The starting design is a 91-residue minibinder modelled against a bacterial flavin reductase family protein.

Target: MTHSRNDPAPPALMIDTSRIGGRERYQLLTSLVVPRPIGWLSTRSGAGVPNLAPFSYFAALSATPMLVGISIGSRGGIPKDSLLNIRDIGGFCVNIVTERQLTAMNDSAGEHGPEVDEFDVAGLPMAEAERVGAPYVENCPAVFECRLFKEVELGGTANTLVIGEVLAVRLHPELHFAPGTHLVDPEALRPVGRLGGEFYAPLGPVLRIPRSVVP

Starting design: GDDFEAALREFRYEAAKLERYFRRRLRREFGRYLREQFGDDDYDDDADGDIDDYGIEETEEDLRVVAAIRRRLDRMLARELARLYRRIFLR

A model of the two together, with the target as the first chain:
């Protein structure tokens, strides 16, 4: 029996996404596009009912104007309460999820009954935004106050991309900037990313990779 | 007068809470149906947000099922709204 040091590496696994089901596509997408920032949306209905829910299809879209995107799904054509409220009021807040708040965020996702308010269930202090008619989590270190900029249909019945223009950024005094900049210190913020399934990643070691200089 | 406007605000607020509750219940019942079709016995929470999404692809038959559940829940919502109306306006 002989072995060769030069045995070829096994071929790559190729998955044709058109030949698998929606569950498999979702699992691949959400376990490979990681870590995802979490947009913890606080909203209010036209009748004044508050709502707080986390979304992990959240991304920065533009600096000028300052835009964020949240892709909000549906099930059976049933819209999420956050989307309905954003349509009603034209505004919302994004509460940036940090390690300190991860348990409260998870608790806010699991509510029952018409008398149940996500802020109350999670014991979260609710405050009113200055620029938009939506609440925010008062003890959250960073909050974006957003107006509805645009909605984009993303095909089929599943997702609508909500684009919010950030009108104001609310920062807890404990956060600080790198000197001479408006870069928030990630060690002070301690953001949390969503992974696939029920997993989350806290901030790991922060690396600095200087740009290469070519003579 | 002012008493009527306050009652109207109370009704609108409480009705919105009921509508939200039944919408969430619709999502929960349909979500449970979908998981049964895929052999997944784990119960998930149908709260607003995407942390409980599982990427279930829906067929035309599945959409007929959600419509049936919606019709039943709409009847229940209508009864609850009528009770709310009597409590606020006919007390």

The binder's first helix lies along the target, setting Y13 against target G48 and V49, a row of arginines (R20, R23, R24, R27) near target D81 and E118, and F30 against target R75 and G76. An acidic loop follows, with D48 and D50 hydrogen-bonding to target side chains and backbone. The second helix touches target G76 and I78. All structures and binding effects here come from computation rather than measurement. Each mutant carries substitutions in the binder and is compared with the current lead, initially the starting design.

## Mutant 1

Given Y13R+D50E+R70Y, predicted binding drops. Binder R13 only grazes the patch that tyrosine covered. The longer E50 pairs with target K80 but abandons the hydrogen bonds to target P54, S56 and Y57, probably a poor exchange. Y70 makes no lasting contact.

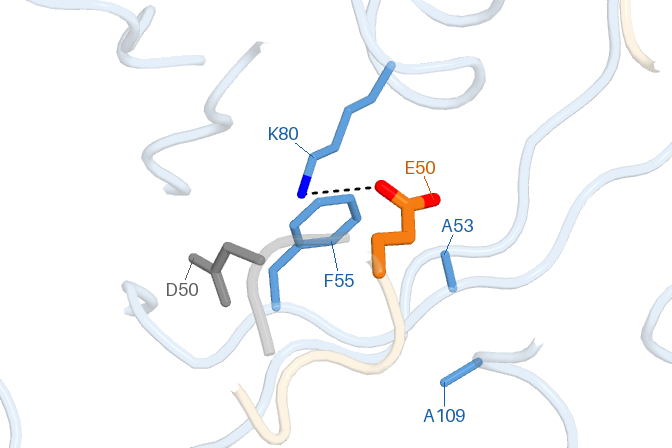
D50E near target F55 and K80, with the old side chain gray, the new one orange and target residues blue. Each close-up shows one of several predicted models, with close polar atoms joined by dashes; the description keeps to bonds found in a majority of the models.

## Mutant 2

Introduced into the current lead, R27D+F30W+G55V produces a predicted loss in binding. Reversing the charge at binder position 27 trades contacts with target I78, P79 and D81 for a salt bridge to target R75. W30 finds no new partners, and V55 loses glycine's backbone bond to target R23.

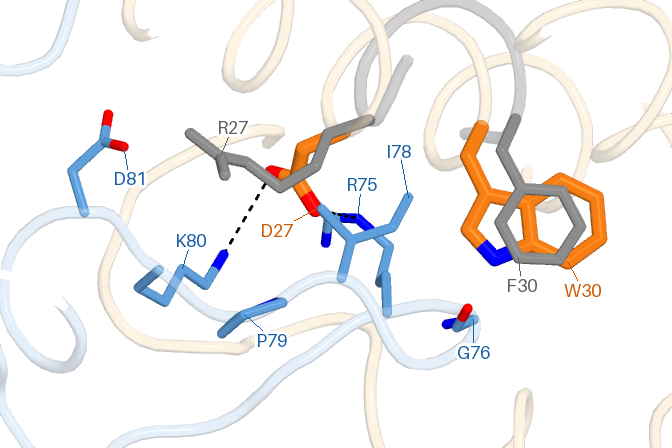
R27D and F30W beside target R75, G76, I78 and D81.

## Mutant 3

Judged against the current lead, the modelled hold of D45S+I51E+D53S is firmer, and it becomes the lead. Binder E51 meets target R194 with a complementary charge where isoleucine offered a hydrocarbon surface. Both serines merely brush target R75, and S53 gives up a salt bridge to target K80. The new ion pair may explain the gain, but it is not tested alone.

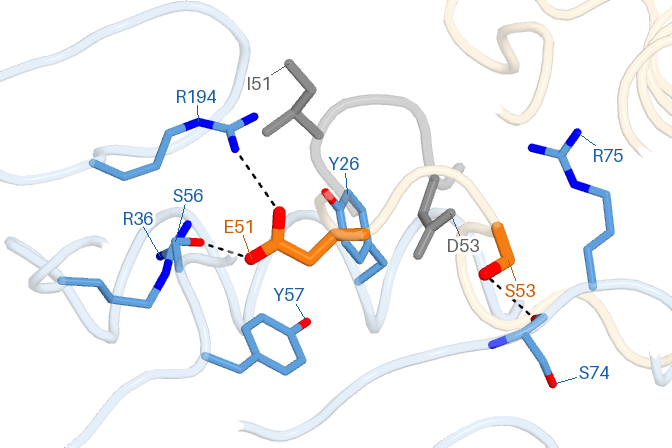
I51E and D53S near target Y26, R75 and R194.

## Mutant 4

With Y13Q+G31Q+Y54T, computed binding falls. Binder Q31 gains a hydrogen bond to target R75, and position 54 stays peripheral. Q13 only skims target G48 and V49, suggesting that this patch suits a broad ring better than a flexible polar chain.

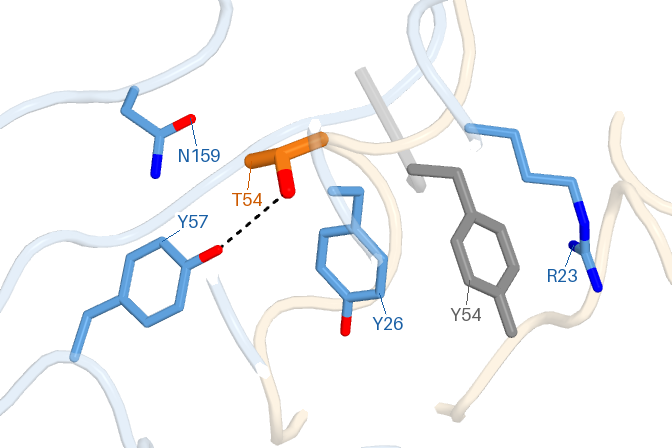
Y54T near target R23, Y26 and Y57.

## Mutant 5

Y21Q+S45R+Y54E brings a predicted loss in binding. Binder Q21 stays against target P114, R45 has no stable partner, and E54 pairs with target R75 and K80. The pose shifts, however, and binder R27 exchanges its bridge to target D81 for positively charged neighbors, which may offset the new pairs.

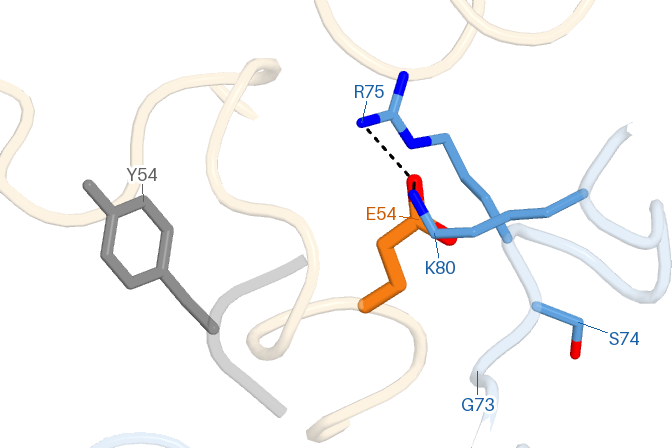
Y54E near target S74, R75 and K80.

## Mutant 6

The predicted hold of Y13G+R20Q+R23E is far looser, and no placement of the binder is reliable. The substitutions remove the ring at target V49, neutralize the partner of target E118 and put an acid where arginine paired with target D81. Any of these could contribute.

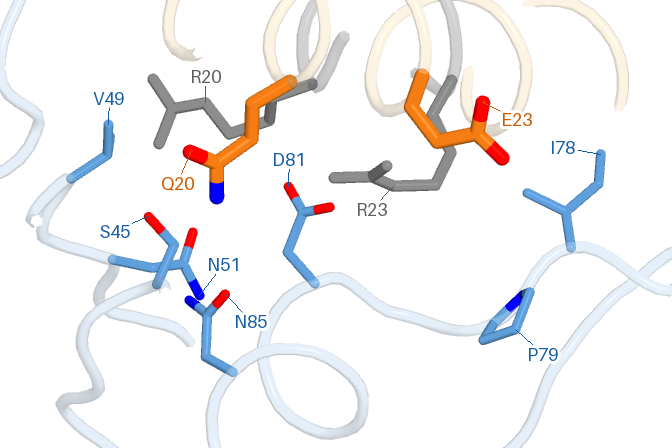
R20Q and R23E with target N51, I78 and D81.

## Mutant 7

Given Y13S+F30V+G31Y, predicted binding drops sharply, again without a trustworthy pose. The binder loses the rings that rested on target G48 and V49 and on target R75 and G76. Smaller side chains may cover these patches poorly, or the bulk added at position 31 may interfere.

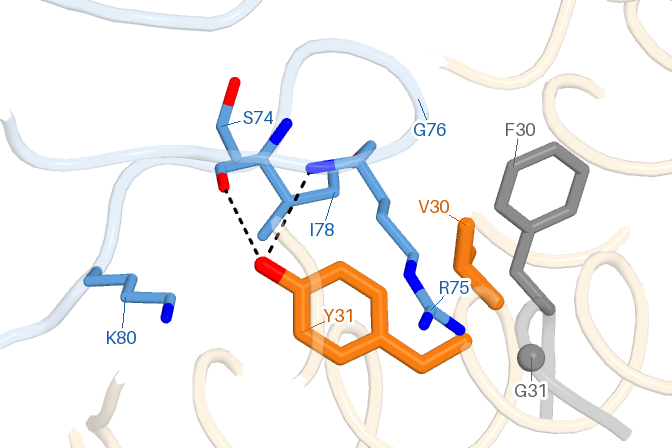
F30V and G31Y with target R75, G76 and I78.

## Mutant 8

Y21R+Y43V+A68R produces essentially no net change in computed binding, so the lead stands. Binder R21 keeps contact with target P114 and adds a salt bridge to target E115. V43 withdraws from target R75, and R68 stays off the interface. Gains and losses may cancel.

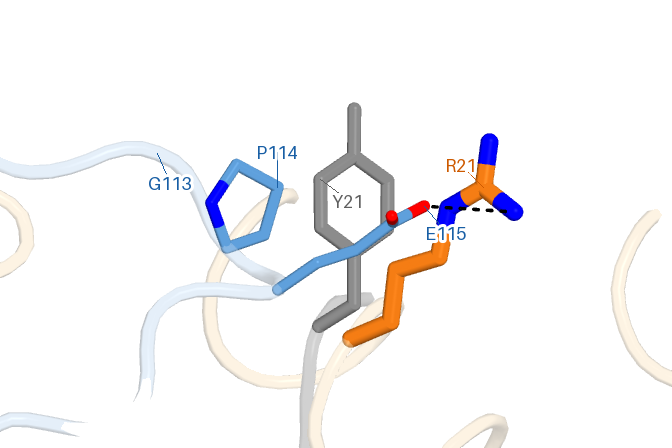
Y21R beside target G113, P114 and E115.

## Mutant 9

The modelled hold of R23A+E51D+Y54E is much looser. Binder D51 switches from target R194 to R75, while E54 pairs with target K80. The clearest loss is at binder position 23, where alanine can neither bridge to target D81 nor reach target I78 and L84.

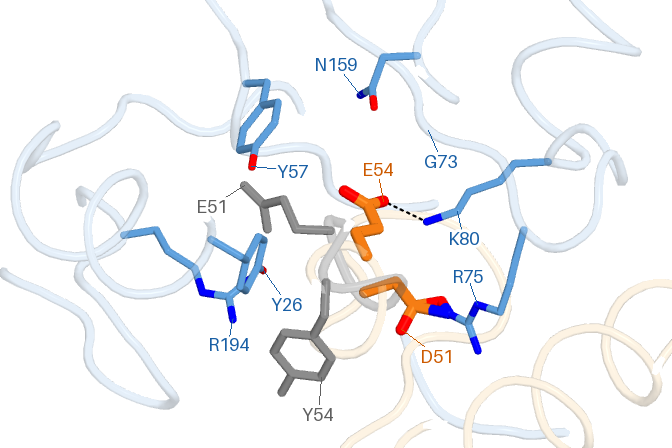
E51D and Y54E near target Y26, R75, K80 and R194.

## Mutant 10

With R27I+E58S+V66L, predicted binding falls steeply. Binder I27 still touches target I78 but cannot supply arginine's polar bonds to target P79 and D81. S58 loses the hydrogen bond to target G76, and L66's contact with that glycine apparently does not compensate.

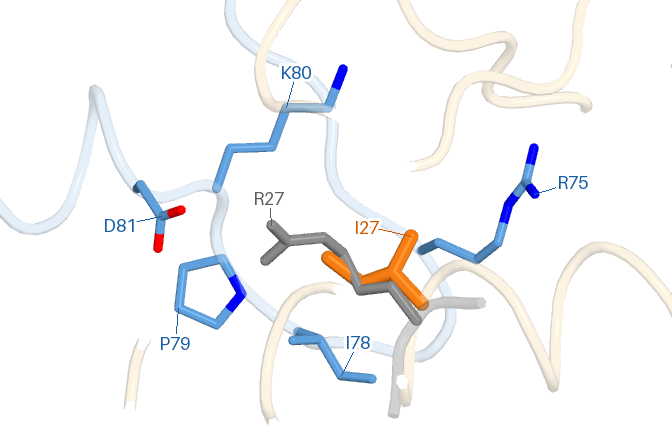
R27I beside target R75, I78, P79 and D81.

## Mutant 11

Introduced into the current lead, Y54E+G55W+E58Y produces a predicted gain in binding and is carried forward. Binder W55 spreads its ring over target G22, R23 and Y26, where glycine offered almost nothing. E54 hydrogen-bonds to target Y57, and Y58 keeps the bond to target G76 while also resting against it. Y54E has already appeared in losing mutants, so the new rings, or the combination, are the likelier cause.

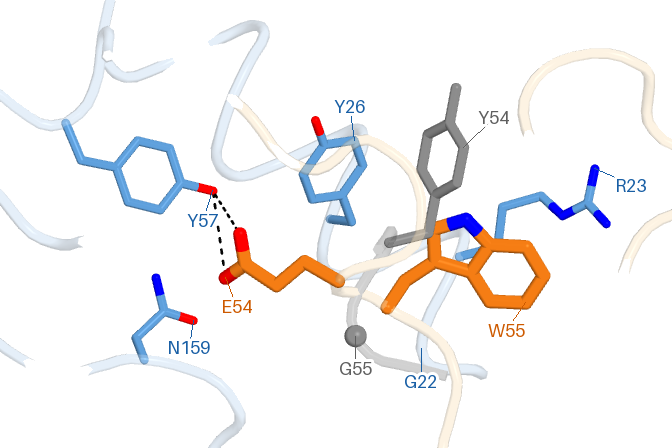
Y54E and G55W against target G22, R23, Y26 and Y57.

## Mutant 12

The computed hold of Y21F+F30Y+D46R is far looser. Both exchanged binder rings keep their partners. R46, however, brings positive charge near target R194, and the loop loses contacts with target R75, A109 and Y57. Repulsion that disturbs the loop is a plausible explanation.

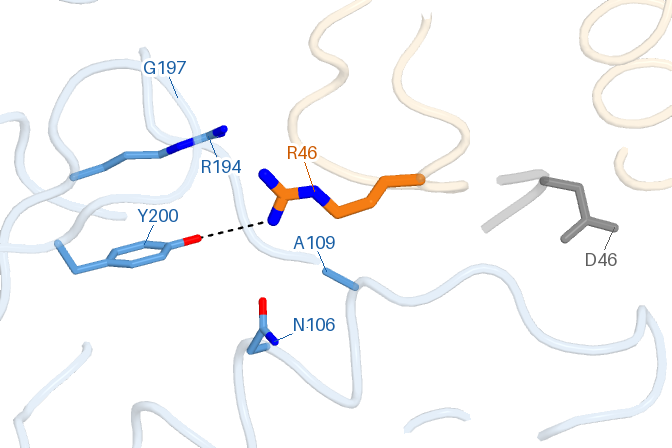
D46R near target A109 and R194.

## Mutant 13

Given K17R+R23I+A47S, predicted binding drops heavily. Binder R17 stays on target V49, while S47 loosens from target A109. I23 keeps contact with target L84 but loses the bridge to target D81, and binder R20 leaves target E118. Hydrocarbon alone seems insufficient at position 23.

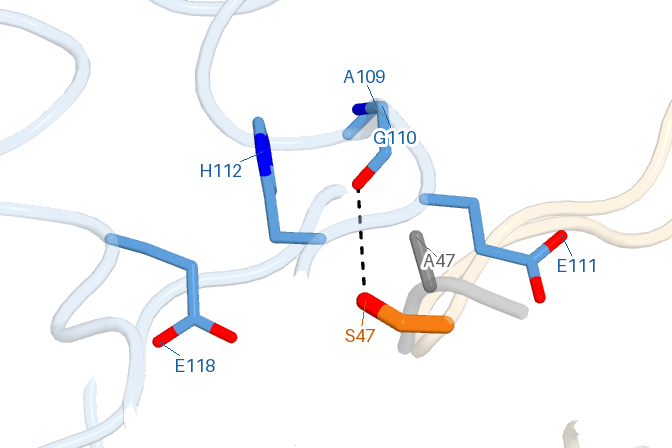
A47S near target A109, G110 and E111.

## Mutant 14

R20K+R27T+E51D yields a gain in modelled binding and becomes the lead. Binder K20 preserves the bridge to target E118 and hydrogen-bonds to target N51. D51 retains the pairing with target R75 and K80 that E51 had adopted in the previous lead. T27 gives up target D81 but rests against target R75 and removes a positive charge near target K80. That relief may help, although aspartate and isoleucine at this position appeared in losing mutants, so charge cannot be the whole explanation.

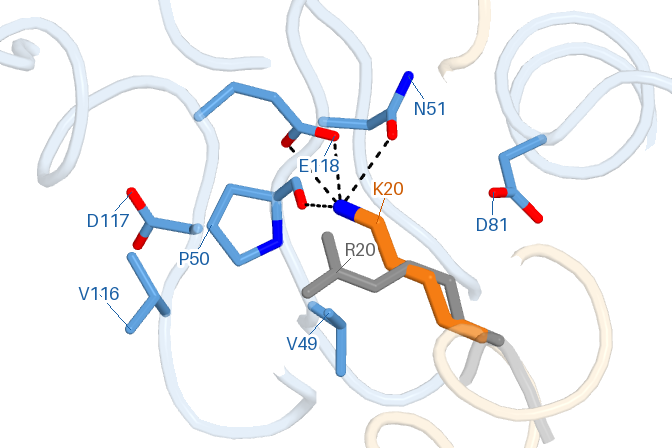
R20K among target P50, N51, D81 and E118.

## Mutant 15

Against the current lead, the predicted hold of K20I+R23D+S45A is much looser. Binder I20 touches target V49 but forfeits the bridge to target E118, and D23 confronts target D81 with a like charge. A45 loses a backbone bond to target R75. The acidic patch appears to need its basic partners.

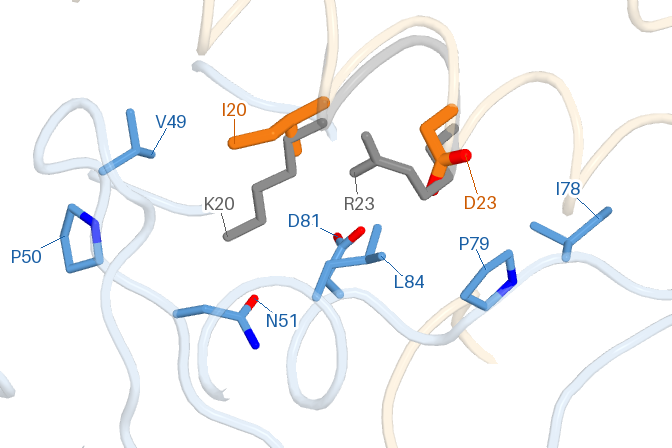
K20I and R23D near target V49, D81 and L84.

## Mutant 16

With F38Y+D46H+D52E, computed binding stays about level, and the lead is kept. Binder H46 removes a like-charge encounter with target E111 and bonds to the backbone of target H112 and G113. Y38 behaves like phenylalanine. E52 keeps target R194 but loses the bond to target Y26, and binder K17 parts from target E115, perhaps cancelling the benefit.

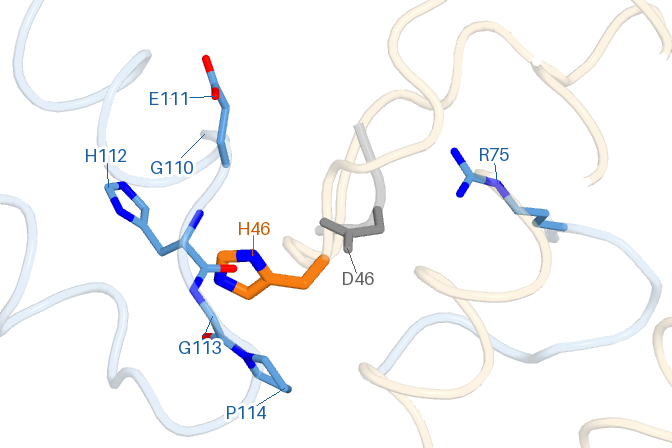
D46H beside target E111, H112 and G113.

## Mutant 17

L26V+D50I+D51L produces a predicted loss in binding. Binder V26 still touches target I78. I50 and L51 find nonpolar contacts, including the stem of target R194, but give up hydrogen bonds to target P54 and S56 and salt bridges to target R75, K80 and R194. This basic surface seems better served by carboxylates.

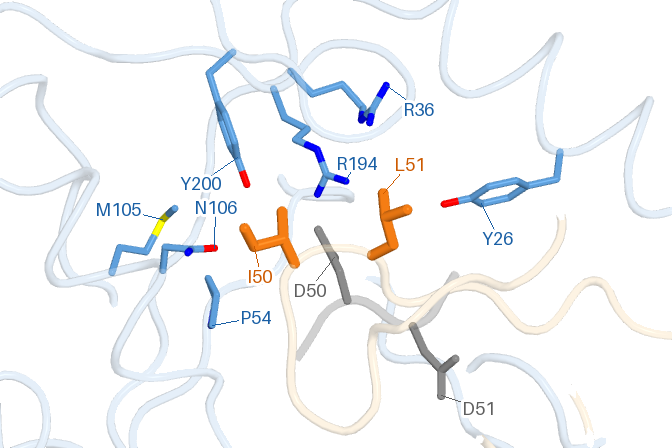
D50I and D51L near target P54, M105, R194 and Y200.

## Mutant 18

The modelled hold of A47G+D52E+E54D is neither firmer nor looser, so the lead stands. Binder G47 leaves target A109 and the shorter D54 no longer reaches target Y57, while E52 keeps the bridge to target R194. These details appear to matter little in combination.

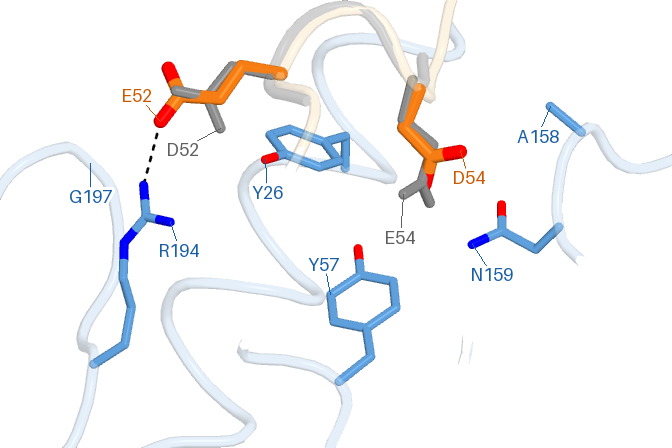
E54D and D52E near target Y26, Y57 and R194.

## The resulting design

The best design is mutant 14, which carries D45S+D53S+Y54E+G55W+E58Y+R20K+R27T, with I51 changed to aspartate by way of glutamate. It is predicted to bind far better than the starting design, through a confidently modelled interface.

Final design: GDDFEAALREFRYEAAKLEKYFRRRLTREFGRYLREQFGDDDYDSDADGDDDSEWIEYTEEDLRVVAAIRRRLDRMLARELARLYRRIFLR

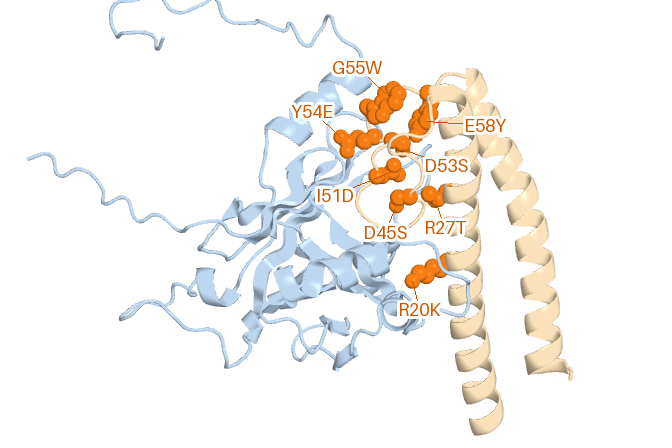
The final complex, with the target pale blue, the binder pale orange and side chains that differ from the start as orange spheres.

## What the target wants

Because substitutions always come in groups, these preferences are inferences. The predictions favor positive charge on the first helix facing target D81 and E118: lysine or arginine at binder position 20, and arginine at 23 beside the unchanged R24. Every mutant replacing binder R23 fares far worse. They also favor keeping binder Y13 over target G48 and V49, and F30 against target R75 and G76. Position 27 can take threonine, while 21 tolerates arginine.

In the binder's loop, the predictions favor aspartate at 50 for hydrogen bonds around target S56, alongside the unchanged D48, and acids at 51 and 52 facing target R75, K80 and R194. Tryptophan at 55, covering target G22, R23 and Y26, and tyrosine at 58, against target G76, arrive together with a gain.

The predictions disfavor acidic or nonpolar residues at binder position 23, uncharged ones at 20, loss of the ring at 13, hydrophobic replacements for the loop's central acids, and arginine at 46 near target R194.